The starting design was a 125-residue nanobody (VHH) directed against the quinol monooxygenase YgiN from Pseudomonadota.

Target sequence: MNTSATERFVSLVGTYEIDPLDAAAFARIATASVDQIAGKPGCLYYSASQDLKQANVFHLTEGWATQEALDAHLSSPDFLTMLEQAFTLRIVRRDIYVSESAGRTLLG

Starting binder sequence: QVQLVESGGGLVQAGGSLRLSCAASGRTFVFQAFGWFRQAPGKEREFVAAIGPSGKKRYYADSVKGRFTISRDNAKNTVYLQMNSLKPEDTAVYYCAASDNHIRDPYDEEEYDYWGQGTQVTVSS

Backbone model:
Amino acid sequence: MNTSATERFVSLVGTYEIDPLDAAAFARIATASVDQIAGKPGCLYYSASQDLKQANVFHLTEGWATQEALDAHLSSPDFLTMLEQAFTLRIVRRDIYVSESAGRTLLG
Amino acid sequence: QVQLVESGGGLVQAGGSLRLSCAASGRTFVFQAFGWFRQAPGKEREFVAAIGPSGKKRYYADSVKGRFTISRDNAKNTVYLQMNSLKPEDTAVYYCAASDNHIRDPYDEEEYDYWGQGTQVTVSS
Repeated sequence: MNTSATERFVSLVGTYEIDPLDAAAFARIATASVDQIAGKPGCLYYSASQDLKQANVFHLTEGWATQEALDAHLSSPDFLTMLEQAFTLRIVRRDIYVSESAGRTLLG
Repeated sequence: QVQLVESGGGLVQAGGSLRLSCAASGRTFVFQAFGWFRQAPGKEREFVAAIGPSGKKRYYADSVKGRFTISRDNAKNTVYLQMNSLKPEDTAVYYCAASDNHIRDPYDEEEYDYWGQGTQVTVSS
């Protein structure tokens, strides 16, 4: 087992393709949530980005210290409220992957 | 890759109650909306109820309003259908369904991406 527990973490990568008519609304929902989510217990990083080639495509990149921290976030009332708001929009495609990482090293 | 498993069906007398459960596998439960549909012998499958990710938005077919309640427990990855005041016409196979996308028309089966195998409910007169 890796003895450096602070190096292990859970990575979540999500890609959302939104109907172009709803893309601005999705961007506003994502923007409103970023600082609140980044401050949650166990959140190592949280980023929401708009794809440079497809303005209606959004990427989420998240790091969580433990699976328990991610699960607590995904069950939280504030996250579920934001998710319900996003669910009023036309989501064409949603791909969400969770990975366990042995660690990461800063190169710059 | 979501698997849905219904349970709680059975035989009940008219006026009785049953609670159906739908256990979902995987880690995507919180991102999904869920629905219940039913199919009586010789009839087309019909919408019963639906619930959004937060549990606040709920939809019911007119035939079950006031008698059935849909709910979800995100900690247990489970959706419930509480069925009260059951009638013989409620006899059907009940199916749980899940959608990765939001549901604009809960009656439209094409909005649901995953389906369970169903559980039989039989209401005797």

All structures and effects on binding described here were computed predictions, not measurements. Residues are numbered sequentially along each chain, not by an antibody scheme, and every mutation was in the binder.

The nanobody sat with all three CDR loops on the target. In CDR1, Phe31 lay against target Leu74, Phe79, Leu83, Arg94 and Ile96, Val30 against target Leu74 and Leu80, and Ala33 against target Phe87, while Arg27 formed a salt bridge with target Asp71. In CDR2, Pro53 covered target Leu83 and Phe87, and Ser54 and Lys57 met target Glu84. In CDR3, Asp100 paired with target Arg94, and His102 and Arg104 lined the target stretch from Phe87 to Arg90.

## Positions 57 and 104

The first variant put threonine in place of Lys57, which rested on target Glu84, and glutamine in place of Arg104, which hydrogen-bonded to the backbone of target Thr88 near target Arg90. On balance, predicted binding was unaffected, and the starting design remained the parent. Thr57 hydrogen-bonded to Glu84, Gln104 only grazed Arg90, and binder Ala33 lost contact with target Phe87. Relief of the repulsion between arginines may have been offset by the lost contacts.

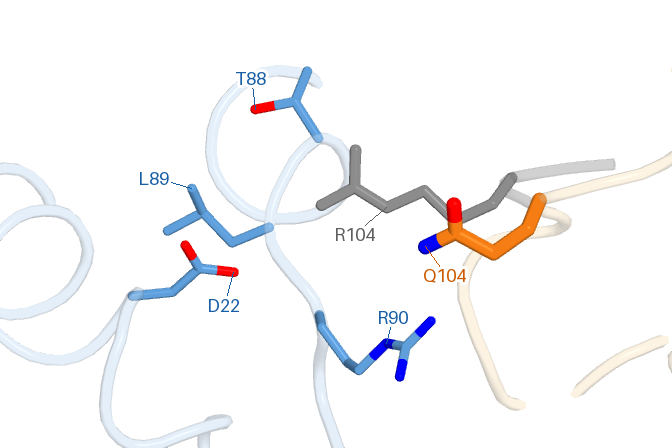
Glutamine in place of Arg104 near target Thr88 and Arg90, with the old side chain gray, the new one orange and target residues blue. Here and below, any dashes link polar atoms that lie close in one sampled model; only those that persist from model to model count as bonds in the text.

## Positions 32 and 104

Tyrosine in place of Gln32, which brushed target Phe87 and Arg94, was paired with glutamine in place of Arg104. With these mutations, binding would probably be about the same, so neither was kept. Gln104 lay against target Arg90 without the bond to target Thr88, and Tyr32 found no lasting partner, suggesting that its ring added little.

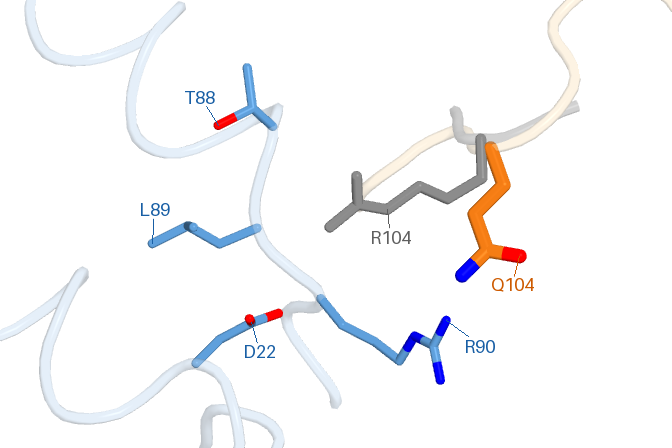
Glutamine in place of Arg104, beside target Asp22, Thr88, Leu89 and Arg90.

## Positions 31 and 57

This variant had glutamate in place of Phe31, which sat among target Leu74, Phe79, Leu83 and Ile96, and histidine in place of Lys57, beside target Glu84. The pair weakened predicted binding and was dropped. The binder could no longer be placed reliably. Burying a carboxylate among hydrophobic side chains is costly and was the likelier cause, though the histidine was not tested separately.

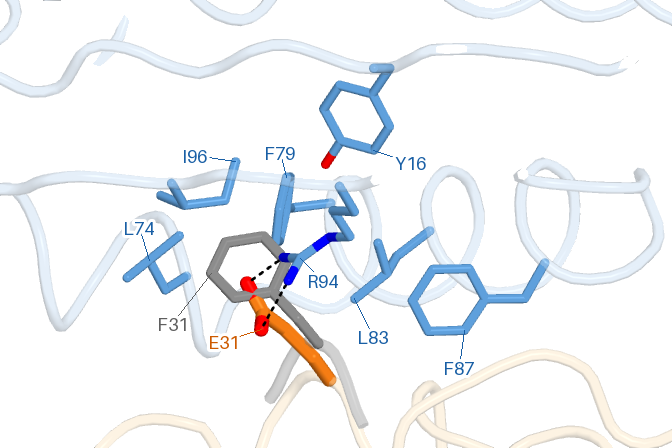
Glutamate in place of Phe31, with target Leu74, Phe79, Leu83 and Ile96.

## Positions 32, 99 and 102

Tyrosine in place of Gln32 returned, with leucine in place of Ser99, which had no stable contact, and glycine in place of His102, which lay along target Phe87 to Arg90. The computed effect was favorable, and this variant became the parent.

Leu99 and Gly102 touched the target only lightly, and Tyr32 had no steady contact. However, binder Ile103 gained a backbone-to-backbone hydrogen bond with target Phe87, while binder Val30 left target Leu74. Glycine's flexibility may have let the CDR3 backbone settle against the target, but the three contributions could not be separated.

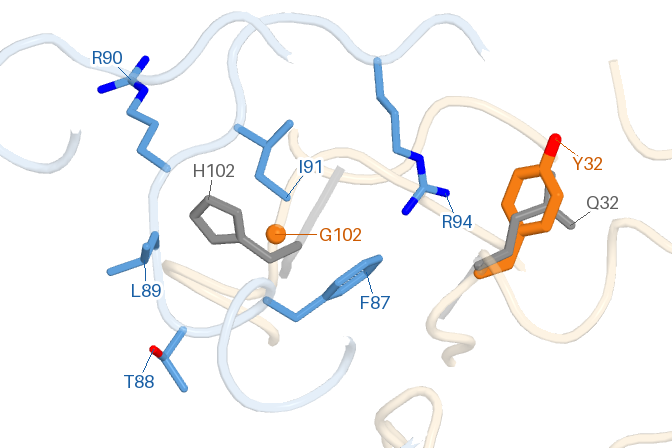
Glycine in place of His102 and tyrosine in place of Gln32, with target Phe87 through Ile91 and Arg94.

## Positions 32 and 53

Next came leucine in place of Tyr32, which had no regular partner, and phenylalanine in place of Pro53, which lay on target Leu83, Glu84 and Phe87. Modelled binding weakened, and the parent was retained. No dependable arrangement emerged, perhaps because a large ring could not fit where the compact proline met the helix.

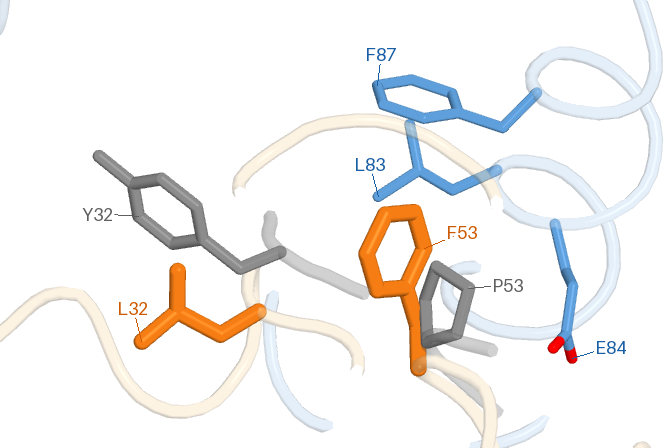
Phenylalanine in place of Pro53 and leucine in place of Tyr32, near target Leu83, Glu84 and Phe87.

## Positions 33 and 54

Isoleucine went in place of Ala33, which touched target Phe87, and asparagine in place of Ser54, which hydrogen-bonded to target Glu84. In this binder, the mutations lowered expected binding and were discarded. Ile33 still met Phe87, but Asn54 lost the bonds to Glu84, and binder Arg104 lost a salt bridge that it had made with target Asp22 in the parent. Serine's short hydroxyl probably suited the glutamate better than a longer amide did.

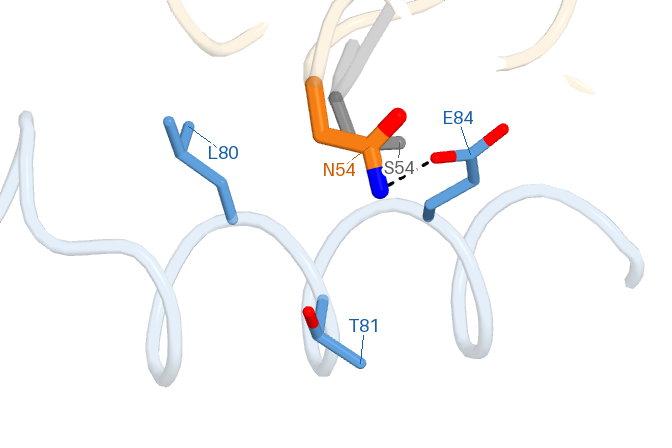
Asparagine in place of Ser54, with target Leu80, Thr81 and Glu84.

## Positions 55 and 99

Methionine in place of Gly55, which skimmed target Glu84, accompanied histidine in place of Leu99, which skimmed target Phe87. Applied to the parent, these were predicted to be detrimental and were not adopted. The complex was too uncertain to read contacts from. The CDR2 turn may have needed glycine, or a polar histidine may have suited Phe87 poorly.

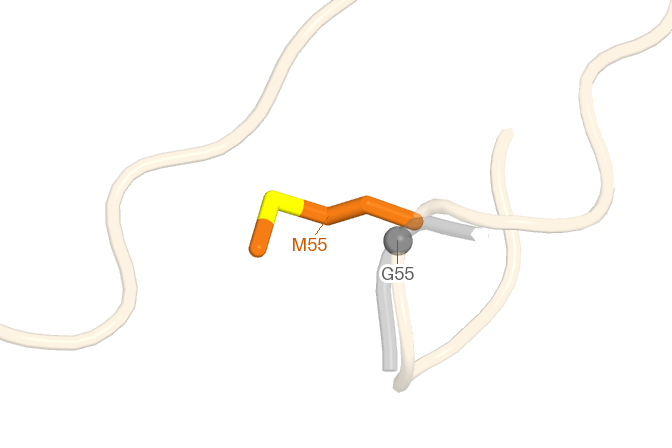
Methionine in place of Gly55, with no target residue close enough to be drawn.

## Positions 100 and 101

Serine was put in place of Asp100, by now only loosely touching target Phe87 and Arg94, and arginine in place of Asn101, whose backbone bonded to that of target Ile91. The net result was improved predicted binding, and both were carried forward. Arg101 kept the backbone bond and also lay against target Ile91 and Val92, while binder Phe31 gained contact with target Ile96. Ser100 stayed peripheral, so arginine's long aliphatic stem may have supplied the useful surface.

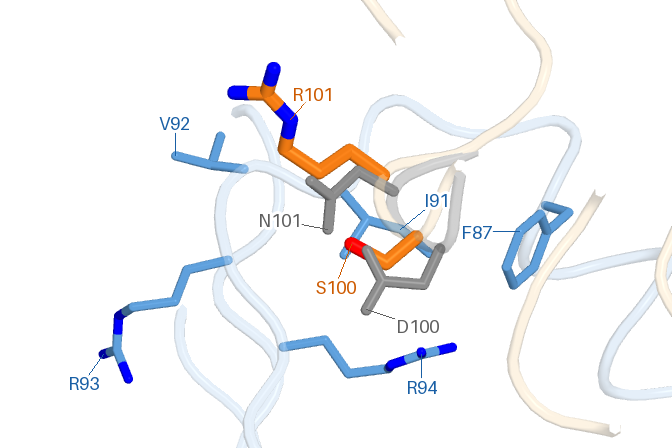
Arginine in place of Asn101 and serine in place of Asp100, with target Phe87 and Ile91 through Arg94.

## Positions 103 and 111

This variant carried threonine in place of Ile103, which rested on target Phe87 and bonded to its backbone, and histidine in place of Glu111, which just reached target Arg90. Binding would probably be unaltered, and the parent stayed. Thr103 made backbone bonds with target Phe87 and Leu89, His111 had no lasting contact, and the bond to target Ile91 passed from binder Arg101 to Gly102. New hydrogen bonds seemed to balance lost packing.

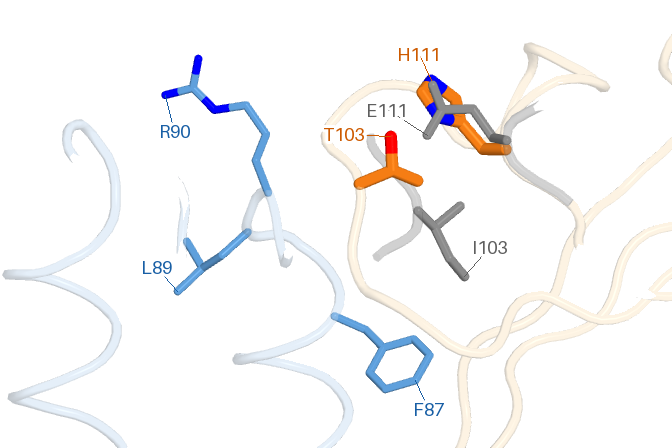
Threonine in place of Ile103 and histidine in place of Glu111, near target Phe87, Leu89 and Arg90.

## Positions 33 and 57

Phenylalanine in place of Ala33, against target Phe87, was combined with tyrosine in place of Lys57, against target Glu84. They greatly weakened predicted binding and were dropped. No reliable binding geometry remained. As with the earlier isoleucine, extra bulk at position 33 may have crowded Phe87, although tyrosine could have contributed.

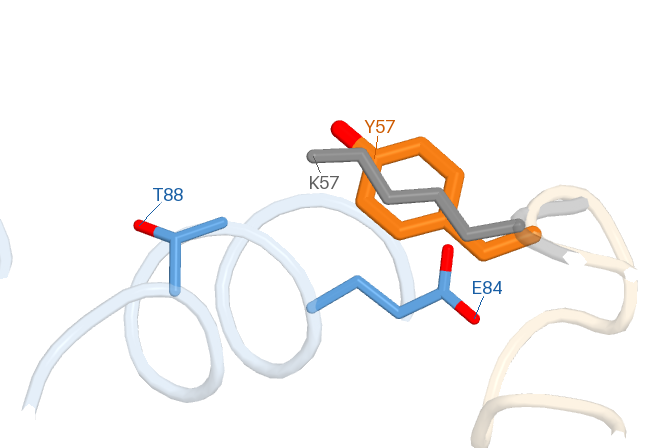
Tyrosine in place of Lys57, with target Glu84 and Thr88.

## Positions 31, 53 and 103

Leucine went in place of Phe31, which contacted target Leu74, Phe79, Arg94 and Ile96. With it came glutamate in place of Pro53 and valine in place of Ile103, both neighbors of target Phe87. The computed effect was strongly unfavorable, and none was kept. The binder's placement became uncertain. Shrinking the aromatic anchor while bringing a charge up to target Leu83 and Glu84 plausibly spoiled the fit.

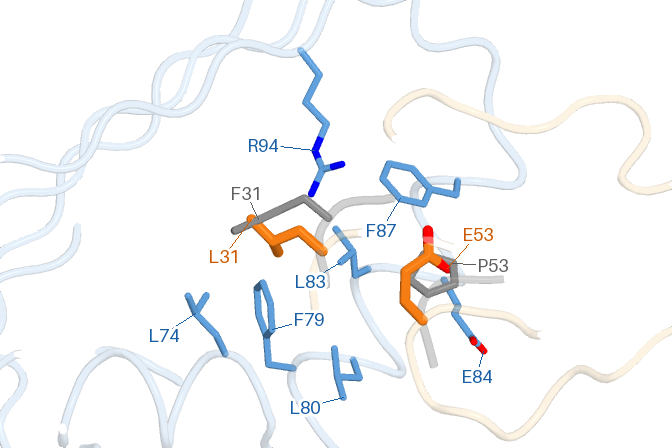
Leucine in place of Phe31 and glutamate in place of Pro53, with target Leu74, Phe79, Leu83, Glu84 and Phe87.

## Positions 53 and 100

Arginine in place of Pro53, which covered target Leu83 and Phe87, was joined by proline in place of Ser100, which brushed target Phe87, Ile91 and Arg94. Modelled binding weakened sharply, so the parent stood. There was no trustworthy structure to inspect. A long, charged side chain probably suited the hydrophobic helix face poorly, and proline may have strained CDR3.

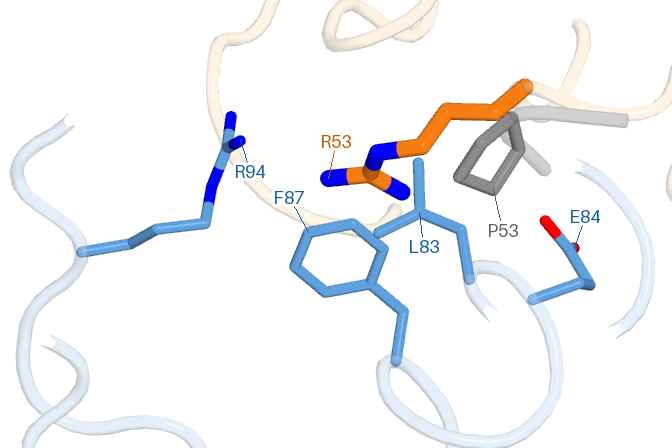
Arginine in place of Pro53, near target Leu83, Glu84, Phe87 and Arg94.

## Positions 32 and 103

Leucine in place of Tyr32, now lightly touching target Phe87 and Arg94, was tried with threonine in place of Ile103, on target Phe87. These left expected binding about as it was and were not retained. Leu32 grazed Phe87 and Thr103 again added a backbone bond with target Leu89, but binder Phe31 lost its bond to Arg94 and its contact with target Ile96. Leucine's acceptability here suggested that Phe53 had caused the earlier loss when the two were paired.

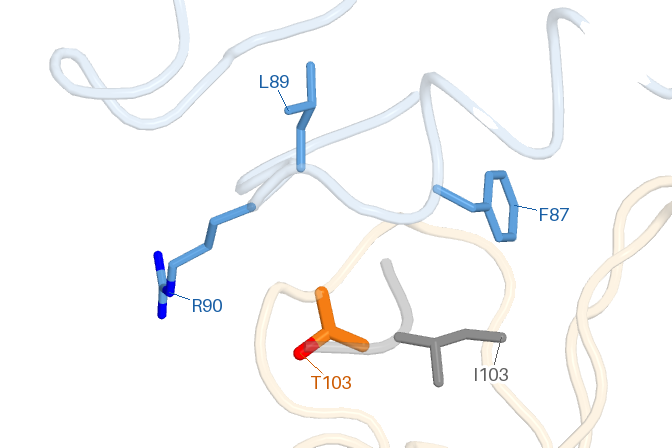
Threonine in place of Ile103, with target Phe87, Leu89 and Arg90.

## Positions 32 and 53 revisited

Tryptophan was put in place of the lightly engaged Tyr32, and isoleucine in place of Pro53, over target Leu83 and Phe87. The combination was predicted to be highly detrimental and was set aside. The binder had no well-defined position. Aromatic, acidic, basic and aliphatic replacements for Pro53 had now all accompanied losses, suggesting that its shape and rigid backbone mattered beyond hydrophobicity.

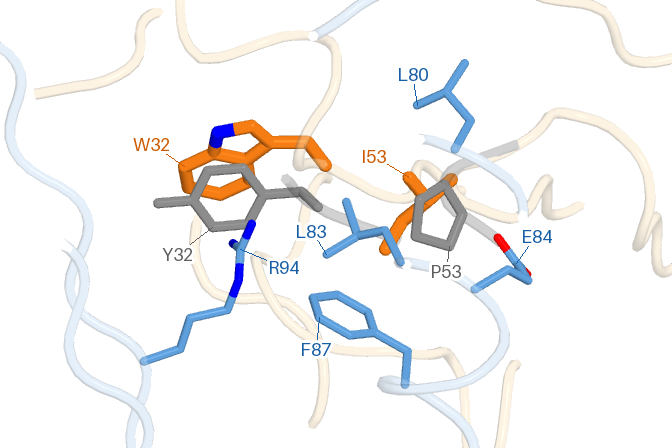
Isoleucine in place of Pro53 and tryptophan in place of Tyr32, with target Leu83, Glu84, Phe87 and Arg94.

## Positions 103 and 104

Leucine in place of Ile103, on target Phe87, came with glutamine in place of Arg104, now against target Leu89 and Arg90. Overall, predicted binding improved, making this the parent. Leu103 preserved the packing and backbone bond with Phe87, and Gln104 bonded to the backbone of target Thr88 while resting on Arg90. Binder Arg101 lost its packing against target Ile91 and Val92.

A neutral amide may have suited Arg90 better than another positive charge. Yet Gln104 had brought no gain in earlier pairings, so any benefit probably depended on Leu103 or the remodelled CDR3.

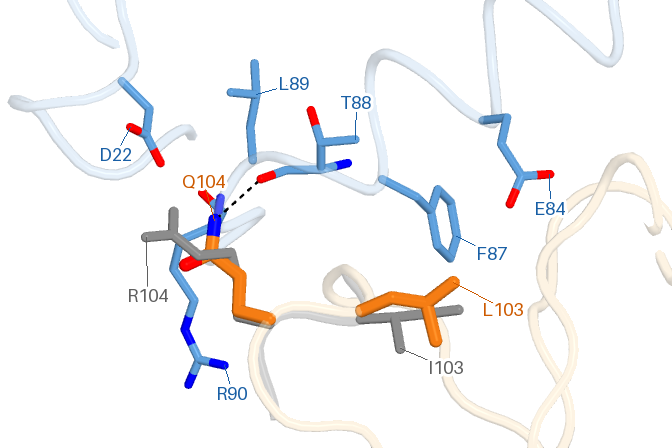
Glutamine in place of Arg104 and leucine in place of Ile103, with target Phe87, Thr88, Leu89 and Arg90.

## Positions 32 and 55

Histidine went in place of Tyr32, at the fringe of target Phe87 and Arg94, and arginine in place of Gly55, at the fringe of target Glu84. Binding would probably be compromised by this pair, which was not kept. The same faint contacts persisted and did not explain the result. Both variants lacking Gly55 fared worse, consistent with a role in shaping the loop.

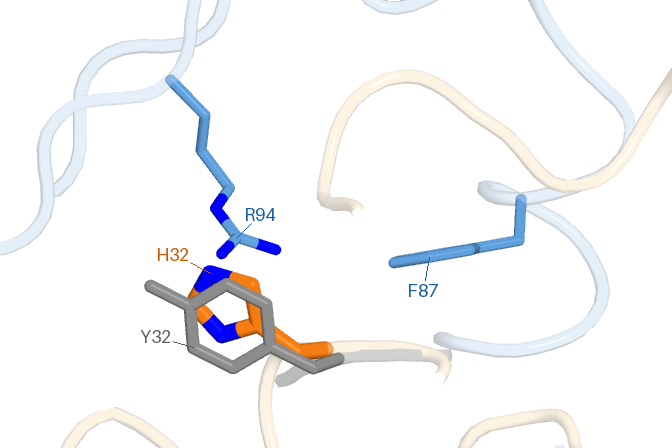
Histidine in place of Tyr32, near target Phe87 and Arg94.

## Positions 56 and 57

Alanine in place of Lys56, which just reached target Thr81, was paired with threonine in place of Lys57, which rested on target Glu84. They strengthened predicted binding and were carried forward. Ala56 brushed Glu84, while Thr57 hydrogen-bonded to it through backbone and side chain. These bonds plausibly helped, but Thr57 had brought no gain in the first variant, so Ala56 or the intervening mutations may also have mattered.

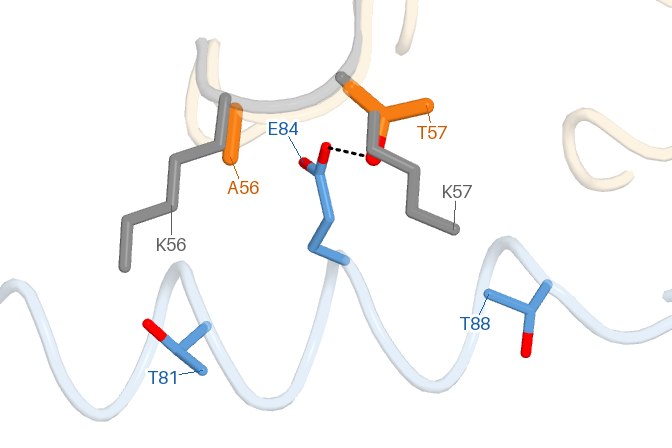
Threonine in place of Lys57 and alanine in place of Lys56, with target Thr81, Glu84 and Thr88.

## Positions 28 and 108

Serine in place of Thr28 and arginine in place of Asp108 changed residues with no persistent target contact. The computed effect was favorable, and both were kept. Neither new residue engaged the target steadily, so the contacts offered no explanation.

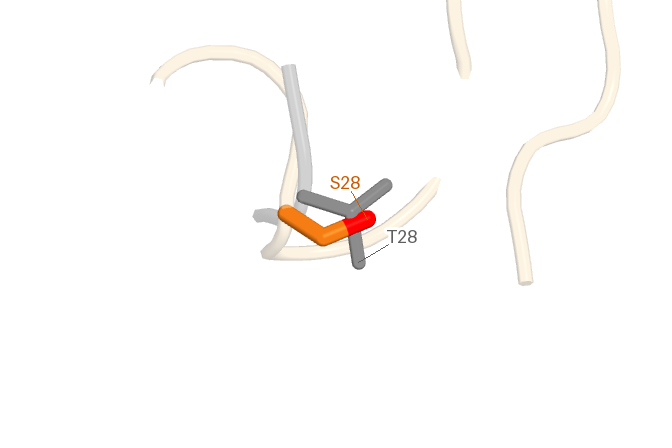
Serine in place of Thr28, with no target residue near enough to be drawn.

## The resulting design

That last variant was the best overall, with a confidently modelled interface and far better predicted binding than the start. It carried Ser28, Tyr32, Ala56, Thr57, Leu99, Ser100, Arg101, Gly102, Leu103, Gln104 and Arg108.

Final binder sequence: QVQLVESGGGLVQAGGSLRLSCAASGRSFVFYAFGWFRQAPGKEREFVAAIGPSGATRYYADSVKGRFTISRDNAKNTVYLQMNSLKPEDTAVYYCAALSRGLQDPYREEEYDYWGQGTQVTVSS

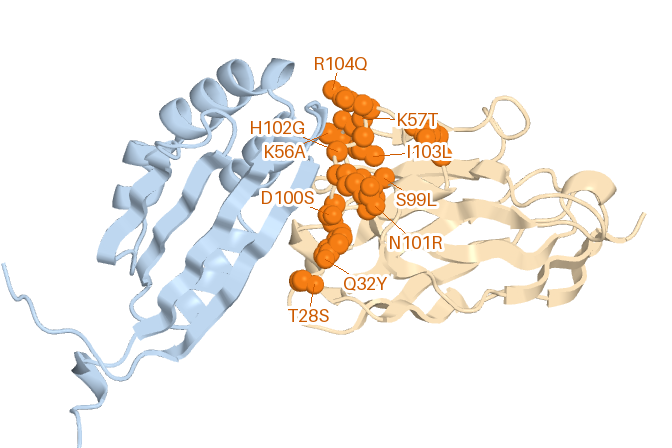
The whole final complex, with the target pale blue, the binder pale orange and side chains that differ from the start as orange spheres.

## What the predictions favored

The predictions favored close hydrophobic cover of the target's helical face. Binder Phe31 supplied an aromatic ring against target Leu74, Phe79 and Ile96, with binder Val30 alongside. A small Ala33, a compact Pro53 and an aliphatic Leu99 on the binder surrounded target Phe87. Target Glu84 was best served by the short hydroxyl side chains of binder Ser54 and Thr57.

In CDR3, the preferred arrangement had glycine at 102, flanked by backbone bonds from Arg101 to target Ile91 and from Leu103 to target Phe87. Neutral Gln104 bonded to the backbone of target Thr88, and acidic Glu111 formed a salt bridge with target Arg90.

The predictions disfavored variants that replaced binder Pro53, Phe31 or Gly55, enlarged Ala33, or gave up the hydrogen bonds of Ser54. Because every variant combined mutations, each of these preferences remained an inference, with the case for keeping Pro53 the best supported.